Biochemist: The nanobody covers a surface where a helix lies beside strands and loops. The target is a DUF6968 domain-containing protein from Nocardia.

Target sequence: MVPTACSLALADLHASRHRVAGMTTWELGEPVATRELRKGENSVTVVFGKPQQAEGGGYYCPVRVDGIEADPTTRAIFGMDSVQALIEAMSFAGRVLEATGEYTFEGGPDLGFPRG

Starting nanobody: EVQLLESGGGEVQPGGSLRLSCAASGFTVSDYFVSWYRQAPGKQREWVSTISFIGSTFYAESVKGRFTISRDNAKNTLYLQMSSLRAEDTAVYYCAKIGYDGNPFDVDEPEYWGQGTLVTVKP

Structure prediction before any mutation:
């Protein structure tokens, strides 16, 4: 896989999942927002779950990207409160996907996520 | 190999300022949450501040308004500008790398730590 922010994040996530295997898993939970993107002719869906309070403090927003990998993993993006966690998750999705140059939203390269 | 090297600690009078640096190697600081923690003598390590990979900054309530976290991506270096220092800020300060789905607010989360730099705020 081409080394991109998305590819690096996936490799890091595999290590993180191993460290937390059998204790805590990231579940998407209730979806609260989605965005449909295109990768060439293929449909890609970014799904955000309801932000949740974390055991160690703060909040996290689950995010999953469907249509890239056969078995996508849900990630947890943290913030000080539920709103901030949601903003961070949307910004994370935007940065990692826009950095590849492979995705479009409504025909354009601006995927419409917050940039920080 | 991931390394984090803190510097900039020292003695300072109450109300004074210090700037801590954390030179990172083995990873790109802008790709991760990177954080400062501190441990005062006889106390548990506590979270101080985090900068997210997109540049959002978070602060513990005890330091909000007095500390500013930042990074220099060209130098792969994290900073903590500390001002209005108080005796309660006396501690060894550590920088740490957090994975993408790691909880920076959990002091047991970081995989990689620096060696620490001592900050002493006099009386």
């Amino acid at each position: 896989m081409v080394p991109t922010a998305c590819s690096l994040a996936l490799a890091d996530l595999h290590a993180s999942r191993h460290r937390v295997a059998g204790m805590t898993t990231w579940e998407l939970g209730e979806p609260v927002a989605t965005r449909e993107l295109r990768k060439g002719e293929n449909s890609v869906t970014v799904v955000f779950g309801k932000p949740q309070q974390a055991e160690g403090g703060g909040y996290y927003c689950p995010v999953r990207v469907d249509g890239i990998e056969a078995d996508p993993t849900t990630r947890a993006i943290f913030g000080m409160d539920s709103v901030q966690a949601l903003i961070e998750a949307m910004s994370f999705a935007g940065r990692v996907l826009e950095a590849t140059g492979e995705y479009t939203f409504e025909g354009g390269p601006d995927l419409g996520f917050p940039r920080g | 190999e991931v390394q984090l090297l803190e510097s900039g600690g020292g003695e300072v009078q109450p109300g004074g300022s210090l700037r801590l640096s954390c030179a990172a190697s083995g990873f790109t600081v802008s790709d991760y949450f990177v954080s400062w923690y501190r441990q005062a003598p006889g106390k548990q390590r506590e979270w101080v501040s985090t900068i997210s990979f997109i540049g959002s900054t978070f602060y513990a309530e005890s330091v909000k308004g007095r500390f500013t976290i930042s990074r220099d991506n060209a130098k792969n270096t994290l900073y903590l500008q500390m001002s209005s220092l108080r005796a309660e800020d006396t501690a060894v300060y550590y920088c740490a790398k957090i994975g993408y789905d790691g909880n920076p607010f959990d002091v047991d989360e970081p995989e990689y730590w620096g060696q620490g730099t001592l900050v002493t705020v006099k009386p």

How do they fit together?

Structural biologist: All structures and binding effects here are computed, not measured. Numbering runs sequentially along each chain, without an antibody scheme. The binder's CDR1 and CDR2 loops meet the target helix around Glu88, Phe92 and Arg95, while CDR3 lies over the target's Gly57, Phe78 and Met80.

Biochemist: The first trial changes the binder's Phe58, in CDR2, which rests against target Gly79, Met80, Gln84 and Glu88. Is binding lost with Phe58Trp?

Structural biologist: No, a gain is predicted. Tryptophan meets the same residues, and its larger ring probably covers them more fully. This becomes the working design, the basis for further substitutions and comparisons.

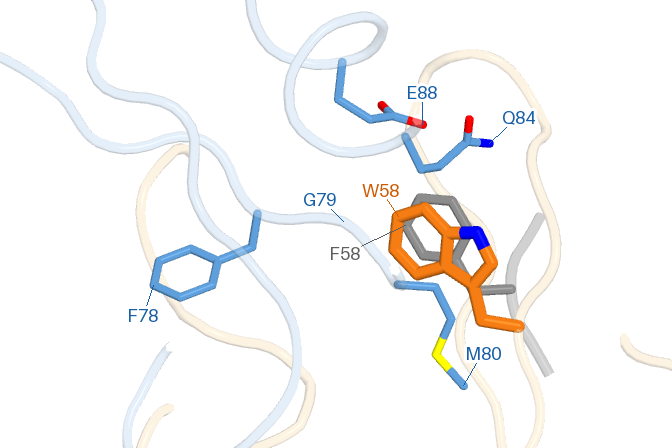
Phe58Trp, with the old side chain gray, the new one orange, and target residues including Met80, Gln84 and Glu88 blue. Dashes in these pictures mark polar contacts in a single prediction; some don't hold up in repeat predictions, and the text doesn't count them.

Biochemist: In CDR3, Asn103 hydrogen-bonds to the target's Gly57 backbone and leans on its Phe78. What's the verdict on Asn103Ile?

Structural biologist: Unfavourable, with much weaker predicted binding and no reliable bound arrangement. Isoleucine's side chain cannot hydrogen-bond, so the loop may lose an anchor.

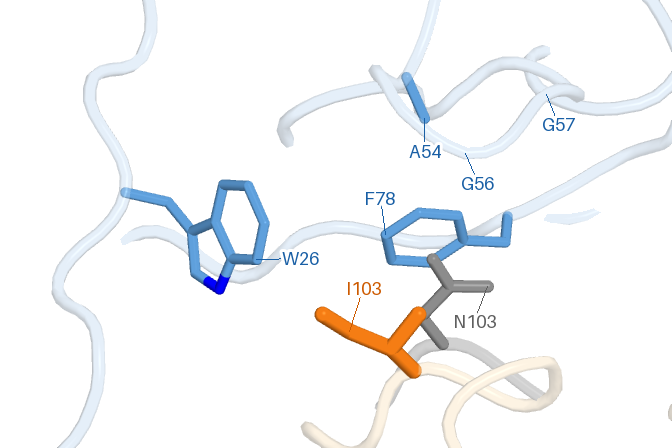
Asn103Ile beside target Gly56, Gly57 and Phe78.

Biochemist: Further along, Pro104 touches target Phe78, and Phe105 covers target Gly57, Gly58, Gly79 and Met80. What do Pro104Trp and Phe105Thr together do to affinity?

Structural biologist: They sharply reduce predicted affinity, and the binder's placement becomes uncertain. Glycines let a flat ring lie close to the backbone, a fit threonine probably cannot reproduce. Replacing the rigid proline could also be responsible.

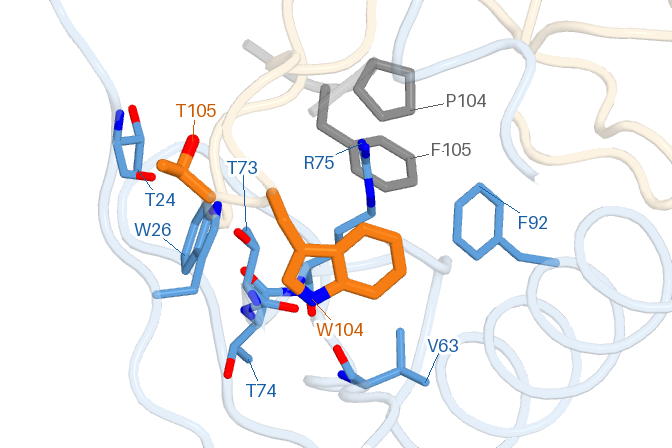
Pro104Trp and Phe105Thr overlaid on the working design's pose, with target Trp26, Arg75 and Phe92.

Biochemist: The binder's Trp58 sits on the target's Met80 patch, and Asp106 in CDR3 grazes target Gly56. Is binding lost with Trp58Arg plus Asp106Asn?

Structural biologist: Yes, modelled binding declines steeply, leaving no dependable complex to inspect. A flexible, charged arginine may be a poor replacement for a broad ring, though the two effects aren't separated.

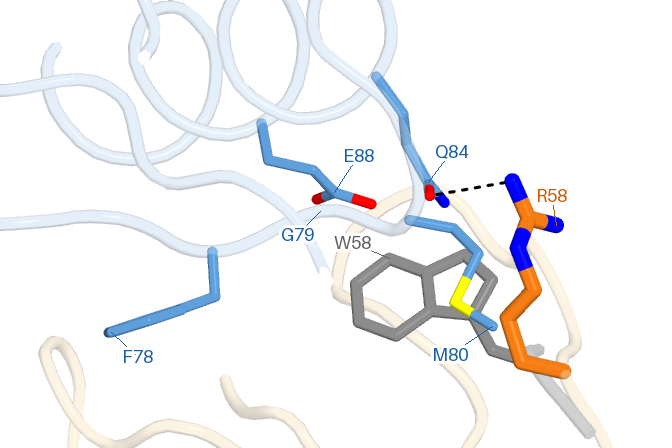
Trp58Arg near target Gly79, Met80 and Gln84.

Biochemist: Ser52 in CDR2 hydrogen-bonds to target Glu88, and Tyr100 in CDR3 currently contacts target Leu8 and Phe92. What's the verdict on Ser52Thr with Tyr100Ile?

Structural biologist: Favourable: predicted binding improves, and both join the working design. Thr52 keeps the hydrogen bond and adds packing against Glu88, while Ile100 lies against target Arg75 and Phe92. The binder's Asp101 gains contact with Arg75 and a bond to the target's Ala76 backbone, although framework Trp47 leaves target Met80. Either the added methyl or a better-seated CDR3 could explain the gain.

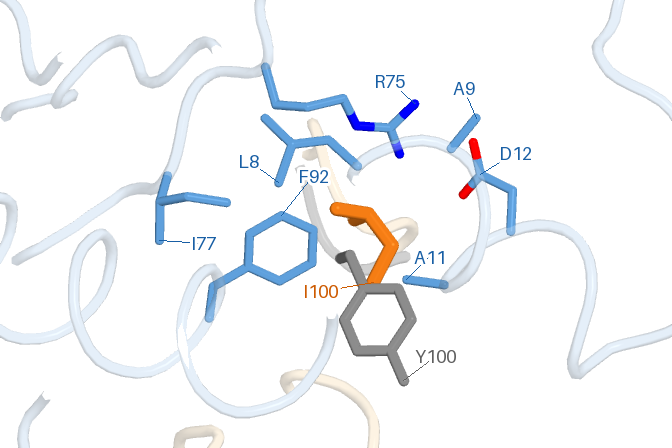
Tyr100Ile among target Leu8, Arg75, Ile77 and Phe92.

Biochemist: With that isoleucine against the target's Arg75 and Phe92, what does Ile100Pro do to affinity?

Structural biologist: Reduces it, by the predictions. Proline only brushes Arg75 and loses Phe92. It probably lacks the reach for that hydrophobic contact, and may also constrain the loop awkwardly.

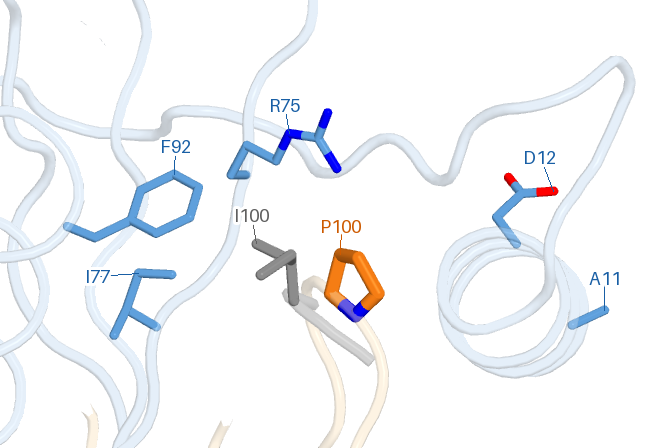
Ile100Pro with target Arg75, Ile77 and Phe92.

Biochemist: The binder's Asp101 touches target Trp26, forms a salt bridge with Arg75 and bonds to Ala76, while its Asn103 holds target Gly57. Binder Tyr32 and Gly102 skim target Ala15 and Phe78, respectively. Is binding lost with Tyr32Asn, Asp101Thr, Gly102Asn and Asn103Asp?

Structural biologist: Yes, computed binding declines greatly, and the binder shifts. Thr101 still touches Arg75, but without the salt bridge or the Ala76 bond. Asp103 stays on Phe78 but releases Gly57, as does the binder's Phe105. Losing these attachments together plausibly unseats CDR3.

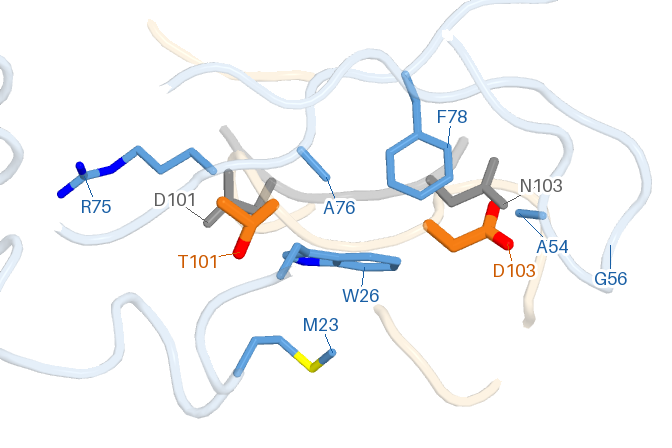
Asp101Thr and Asn103Asp with target Trp26, Arg75, Ala76 and Phe78.

Biochemist: The next trial revisits the binder's Trp58 on target Met80, Asp101 on target Arg75 and Gly102 near target Phe78, and includes CDR1's Val34, which has no lasting contact. What's the verdict on Val34Thr, Trp58Arg, Asp101Ser and Gly102Ser?

Structural biologist: Unfavourable, with weaker binding expected. Arg58 retains only Met80, giving up target Phe78, Gly79 and Gln84. Ser101 loses the salt bridge but holds target Trp26 and Ala76. Reduced coverage at position 58 is a plausible cause, consistent with the earlier arginine variant.

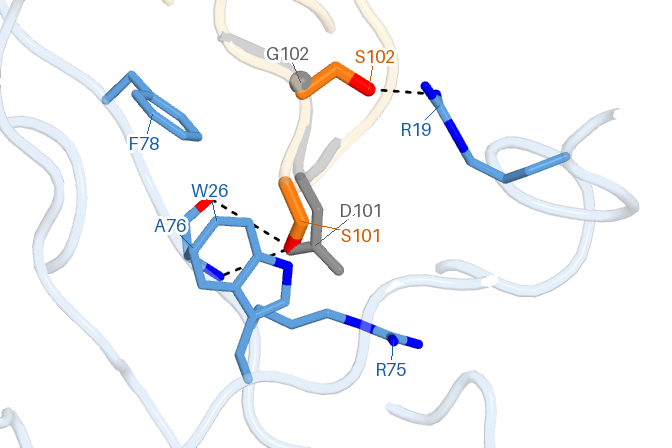
Asp101Ser and Gly102Ser near target Trp26, Arg75, Ala76 and Phe78.

Biochemist: Phe33 in CDR1 presses against target Phe78 and Glu88, and the binder's Ile100 against target Arg75 and Phe92. What do Phe33Asn and Ile100Trp do to affinity?

Structural biologist: They lower predicted affinity considerably. Asn33 makes no stable contact. Trp100 keeps isoleucine's partners, but neighbouring Asp101 loses its bond to target Ala76. Both the missing ring at 33 and the extra bulk at 100 may contribute.

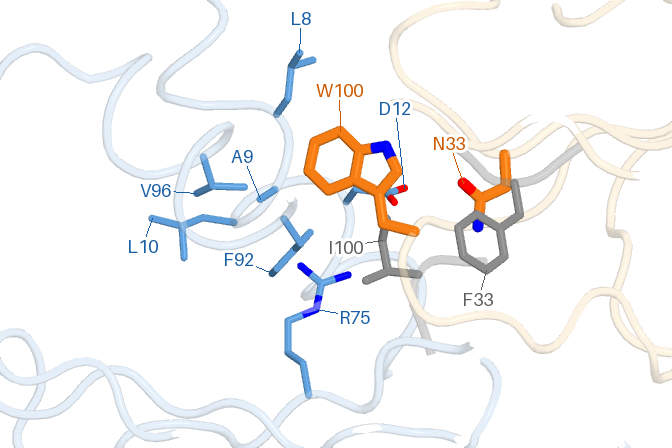
Ile100Trp and Phe33Asn, with target Leu8, Arg75 and Phe92.

Biochemist: Binder Tyr32 grazes target Ala15, and Gly99 in CDR3 has no regular partner, whereas Asp101 and Asn103 grip target Arg75, Ala76 and Gly57. Is binding lost with Tyr32Val, Gly99Tyr, Asp101Arg and Asn103Ser?

Structural biologist: Yes, predicted binding falls a long way, with no trustworthy placement. Arginine at 101 might repel the target's Arg75, and tyrosine at 99 might crowd the loop, but there are no contacts to confirm either idea.

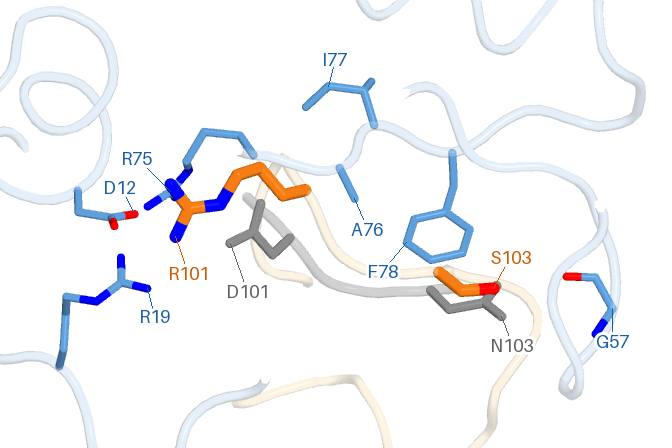
Asp101Arg and Asn103Ser overlaid on the working design's pose, with target Gly57, Arg75 and Phe78.

Biochemist: The binder's Phe33, Asn103 and, faintly, Gly102 all meet target Phe78, while Glu111 in CDR3 has no consistent contact. What's the verdict on Phe33Pro, Gly102Ser, Asn103Ser and Glu111Asp?

Structural biologist: Unfavourable: modelled binding weakens. Pro33 drops out of the interface, and Ser103 touches Phe78 without bonding to target Gly57. Both replacements are probably too short to preserve the original interactions.

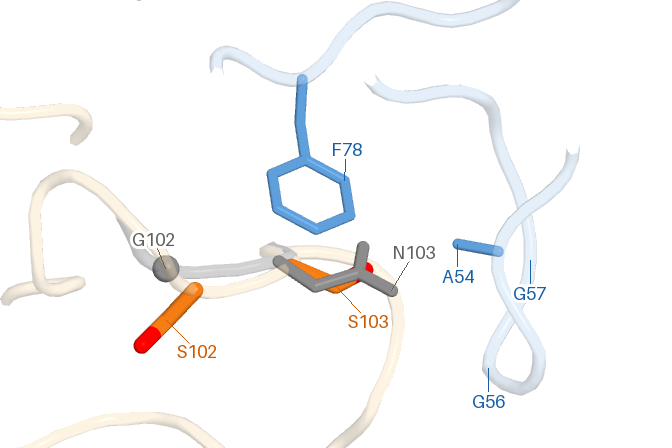
Asn103Ser and Gly102Ser beside target Gly56, Gly57 and Phe78.

Biochemist: Val29 in CDR1 makes no persistent contact. Binder Phe33 rests on target Phe78 and Glu88, with Gly102 nearby, and binder Asp101 pairs with target Arg75. What do Val29Ile, Phe33Tyr, Asp101Ser and Gly102Ser do to affinity?

Structural biologist: They raise predicted affinity, and all four enter the working design. Tyr33 keeps the ring's packing and adds a hydrogen bond to the Phe78 backbone. Ser101 holds target Trp26 and Ala76 without the salt bridge, and framework Trp47 returns to target Met80. Ile29 and Ser102 add no contacts. The tyrosine hydroxyl is an attractive explanation, though it isn't tested alone. Both serines also appear in the Val34Thr and Trp58Arg variant, which suggests they are not its main problem.

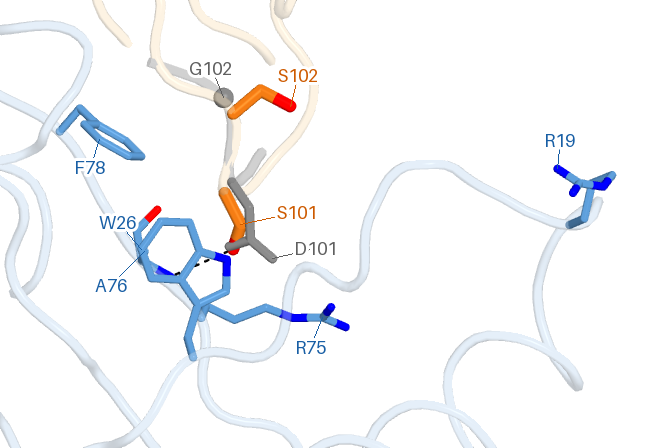
Asp101Ser and Gly102Ser with target Trp26, Arg75, Ala76 and Phe78.

Biochemist: So the binder's Ser101 now nestles against target Trp26 and bonds to the Ala76 backbone. Is binding lost with Ser101Gly?

Structural biologist: Yes, it is expected to decline. Glycine makes only glancing contacts, and the hydrogen bond disappears. A small polar side chain seems useful for fastening the loop to this strand, and glycine may also make it more flexible.

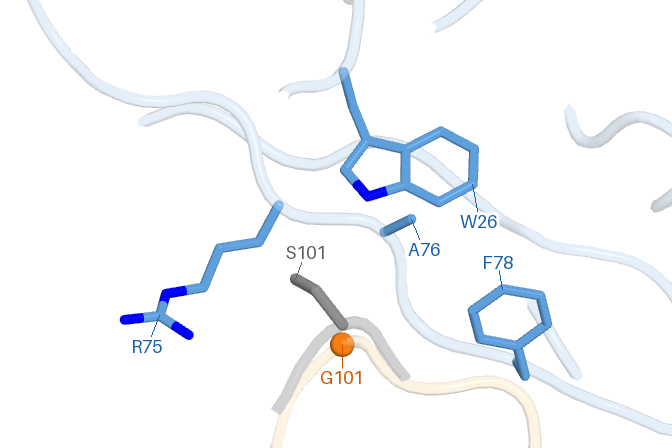
Ser101Gly near target Trp26, Ala76 and Phe78.

Biochemist: The binder's Trp58 now spans target Phe78, Gly79, Met80, Gln84 and Glu88, with a hydrogen bond to Gln84. What's the verdict on Trp58Met?

Structural biologist: Neutral. Predicted binding is about the same, and the working design keeps tryptophan. Methionine covers Gly79, Met80 and Gln84 without the hydrogen bond. Nonpolar coverage of that core may matter more than the ring itself.

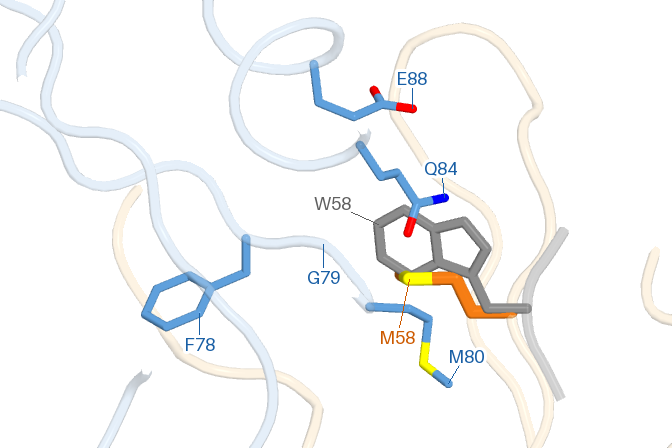
Trp58Met against target Gly79, Met80 and Gln84.

Biochemist: Beside that tryptophan on the target's Met80 patch, the binder's Thr52 bonds to target Glu88. What do Thr52Tyr and Trp58His do to affinity?

Structural biologist: They reduce computed affinity greatly, and the binder moves. Tyr52 contacts target Phe78, Gly79 and Glu88 but loses the hydrogen bond, while His58 keeps only Met80. Tyrosine may be too bulky here, and histidine too small and polar to cover the patch.

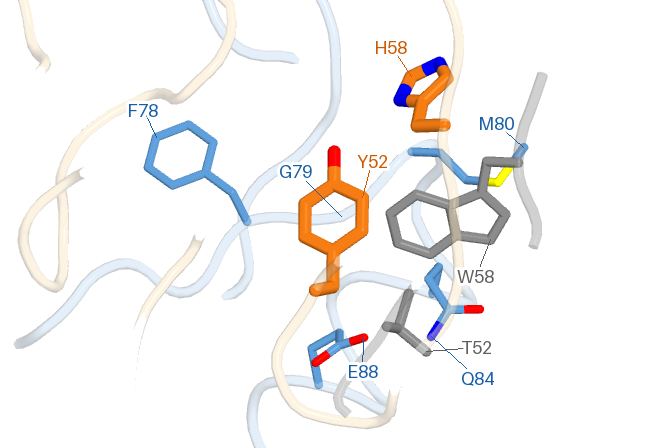
Trp58His and Thr52Tyr with target Phe78, Met80 and Glu88.

Biochemist: Binder Ile29 has no firm contact, while Tyr33 holds target Phe78 and Glu88, Ile100 meets target Phe92, and Ser101 bonds to target Ala76. Is binding lost with Ile29Phe, Tyr33Ser, Ile100Tyr and Ser101Asp?

Structural biologist: Yes, predicted binding declines. Tyr100 still reaches Phe92, and Asp101 restores the salt bridge to target Arg75, but Ser33 no longer engages the target. The lost ring is a likely cause, in line with the other small replacements at 33.

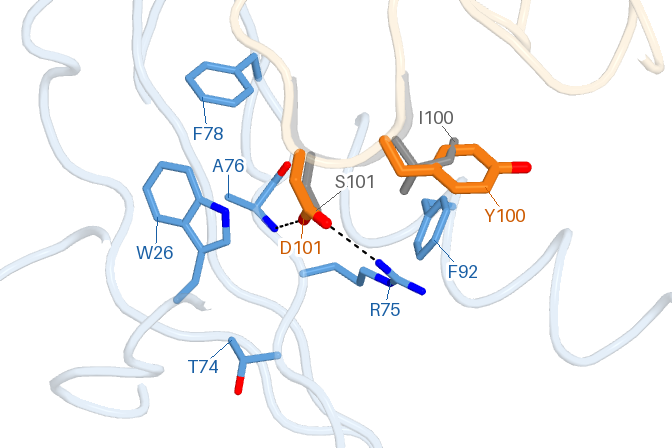
Ser101Asp and Ile100Tyr with target Trp26, Arg75, Ala76 and Phe92.

Biochemist: Which design ranks highest overall?

Structural biologist: The working design carrying Val29Ile, Phe33Tyr, Ser52Thr, Phe58Trp, Tyr100Ile, Asp101Ser and Gly102Ser. It is predicted to bind far better than the start, with a confidently modelled interface.

Final sequence: EVQLLESGGGEVQPGGSLRLSCAASGFTISDYYVSWYRQAPGKQREWVSTITFIGSTWYAESVKGRFTISRDNAKNTLYLQMSSLRAEDTAVYYCAKIGISSNPFDVDEPEYWGQGTLVTVKP

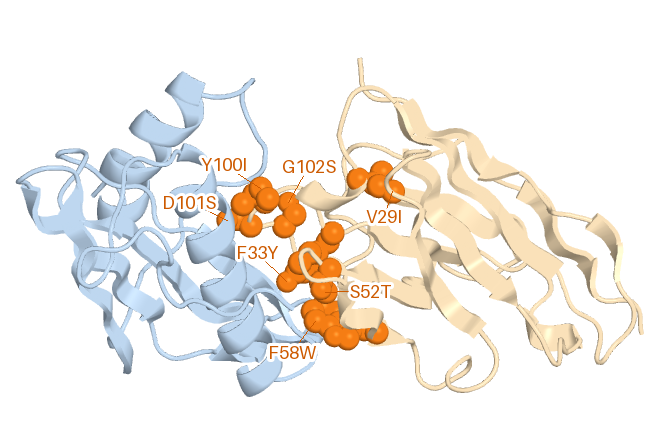
The whole final complex, with the target pale blue, the binder pale orange and side chains that differ from the start as orange spheres.

Biochemist: What does this target want from a binder?

Structural biologist: The predictions favour broad side chains over the target's Phe78 to Met80 stretch, with hydrogen bonds to the backbone around it. On the binder, that means an aromatic ring at 33, tyrosine in the best variant, and tryptophan or methionine at 58, with Pro104 and Phe105 retained. A small hydrogen-bonding residue such as serine at 101 suits target Ala76, and asparagine at 103 suits target Gly57. The salt bridge to target Arg75 appears dispensable.

Along the target helix, they favour a small hydroxyl-bearing residue such as threonine at binder position 52 for Glu88, and isoleucine at 100 for Phe92. The binder's Asp31, Phe53 and Ser56 also meet target Arg95, Phe92 and Glu88, respectively, though no trial varies them.

Single substitutions argue against proline at 100, glycine at 101 and isoleucine at 103. Combined substitutions argue, less directly, against small residues at 33, bulk at 52, and arginine or histidine at 58.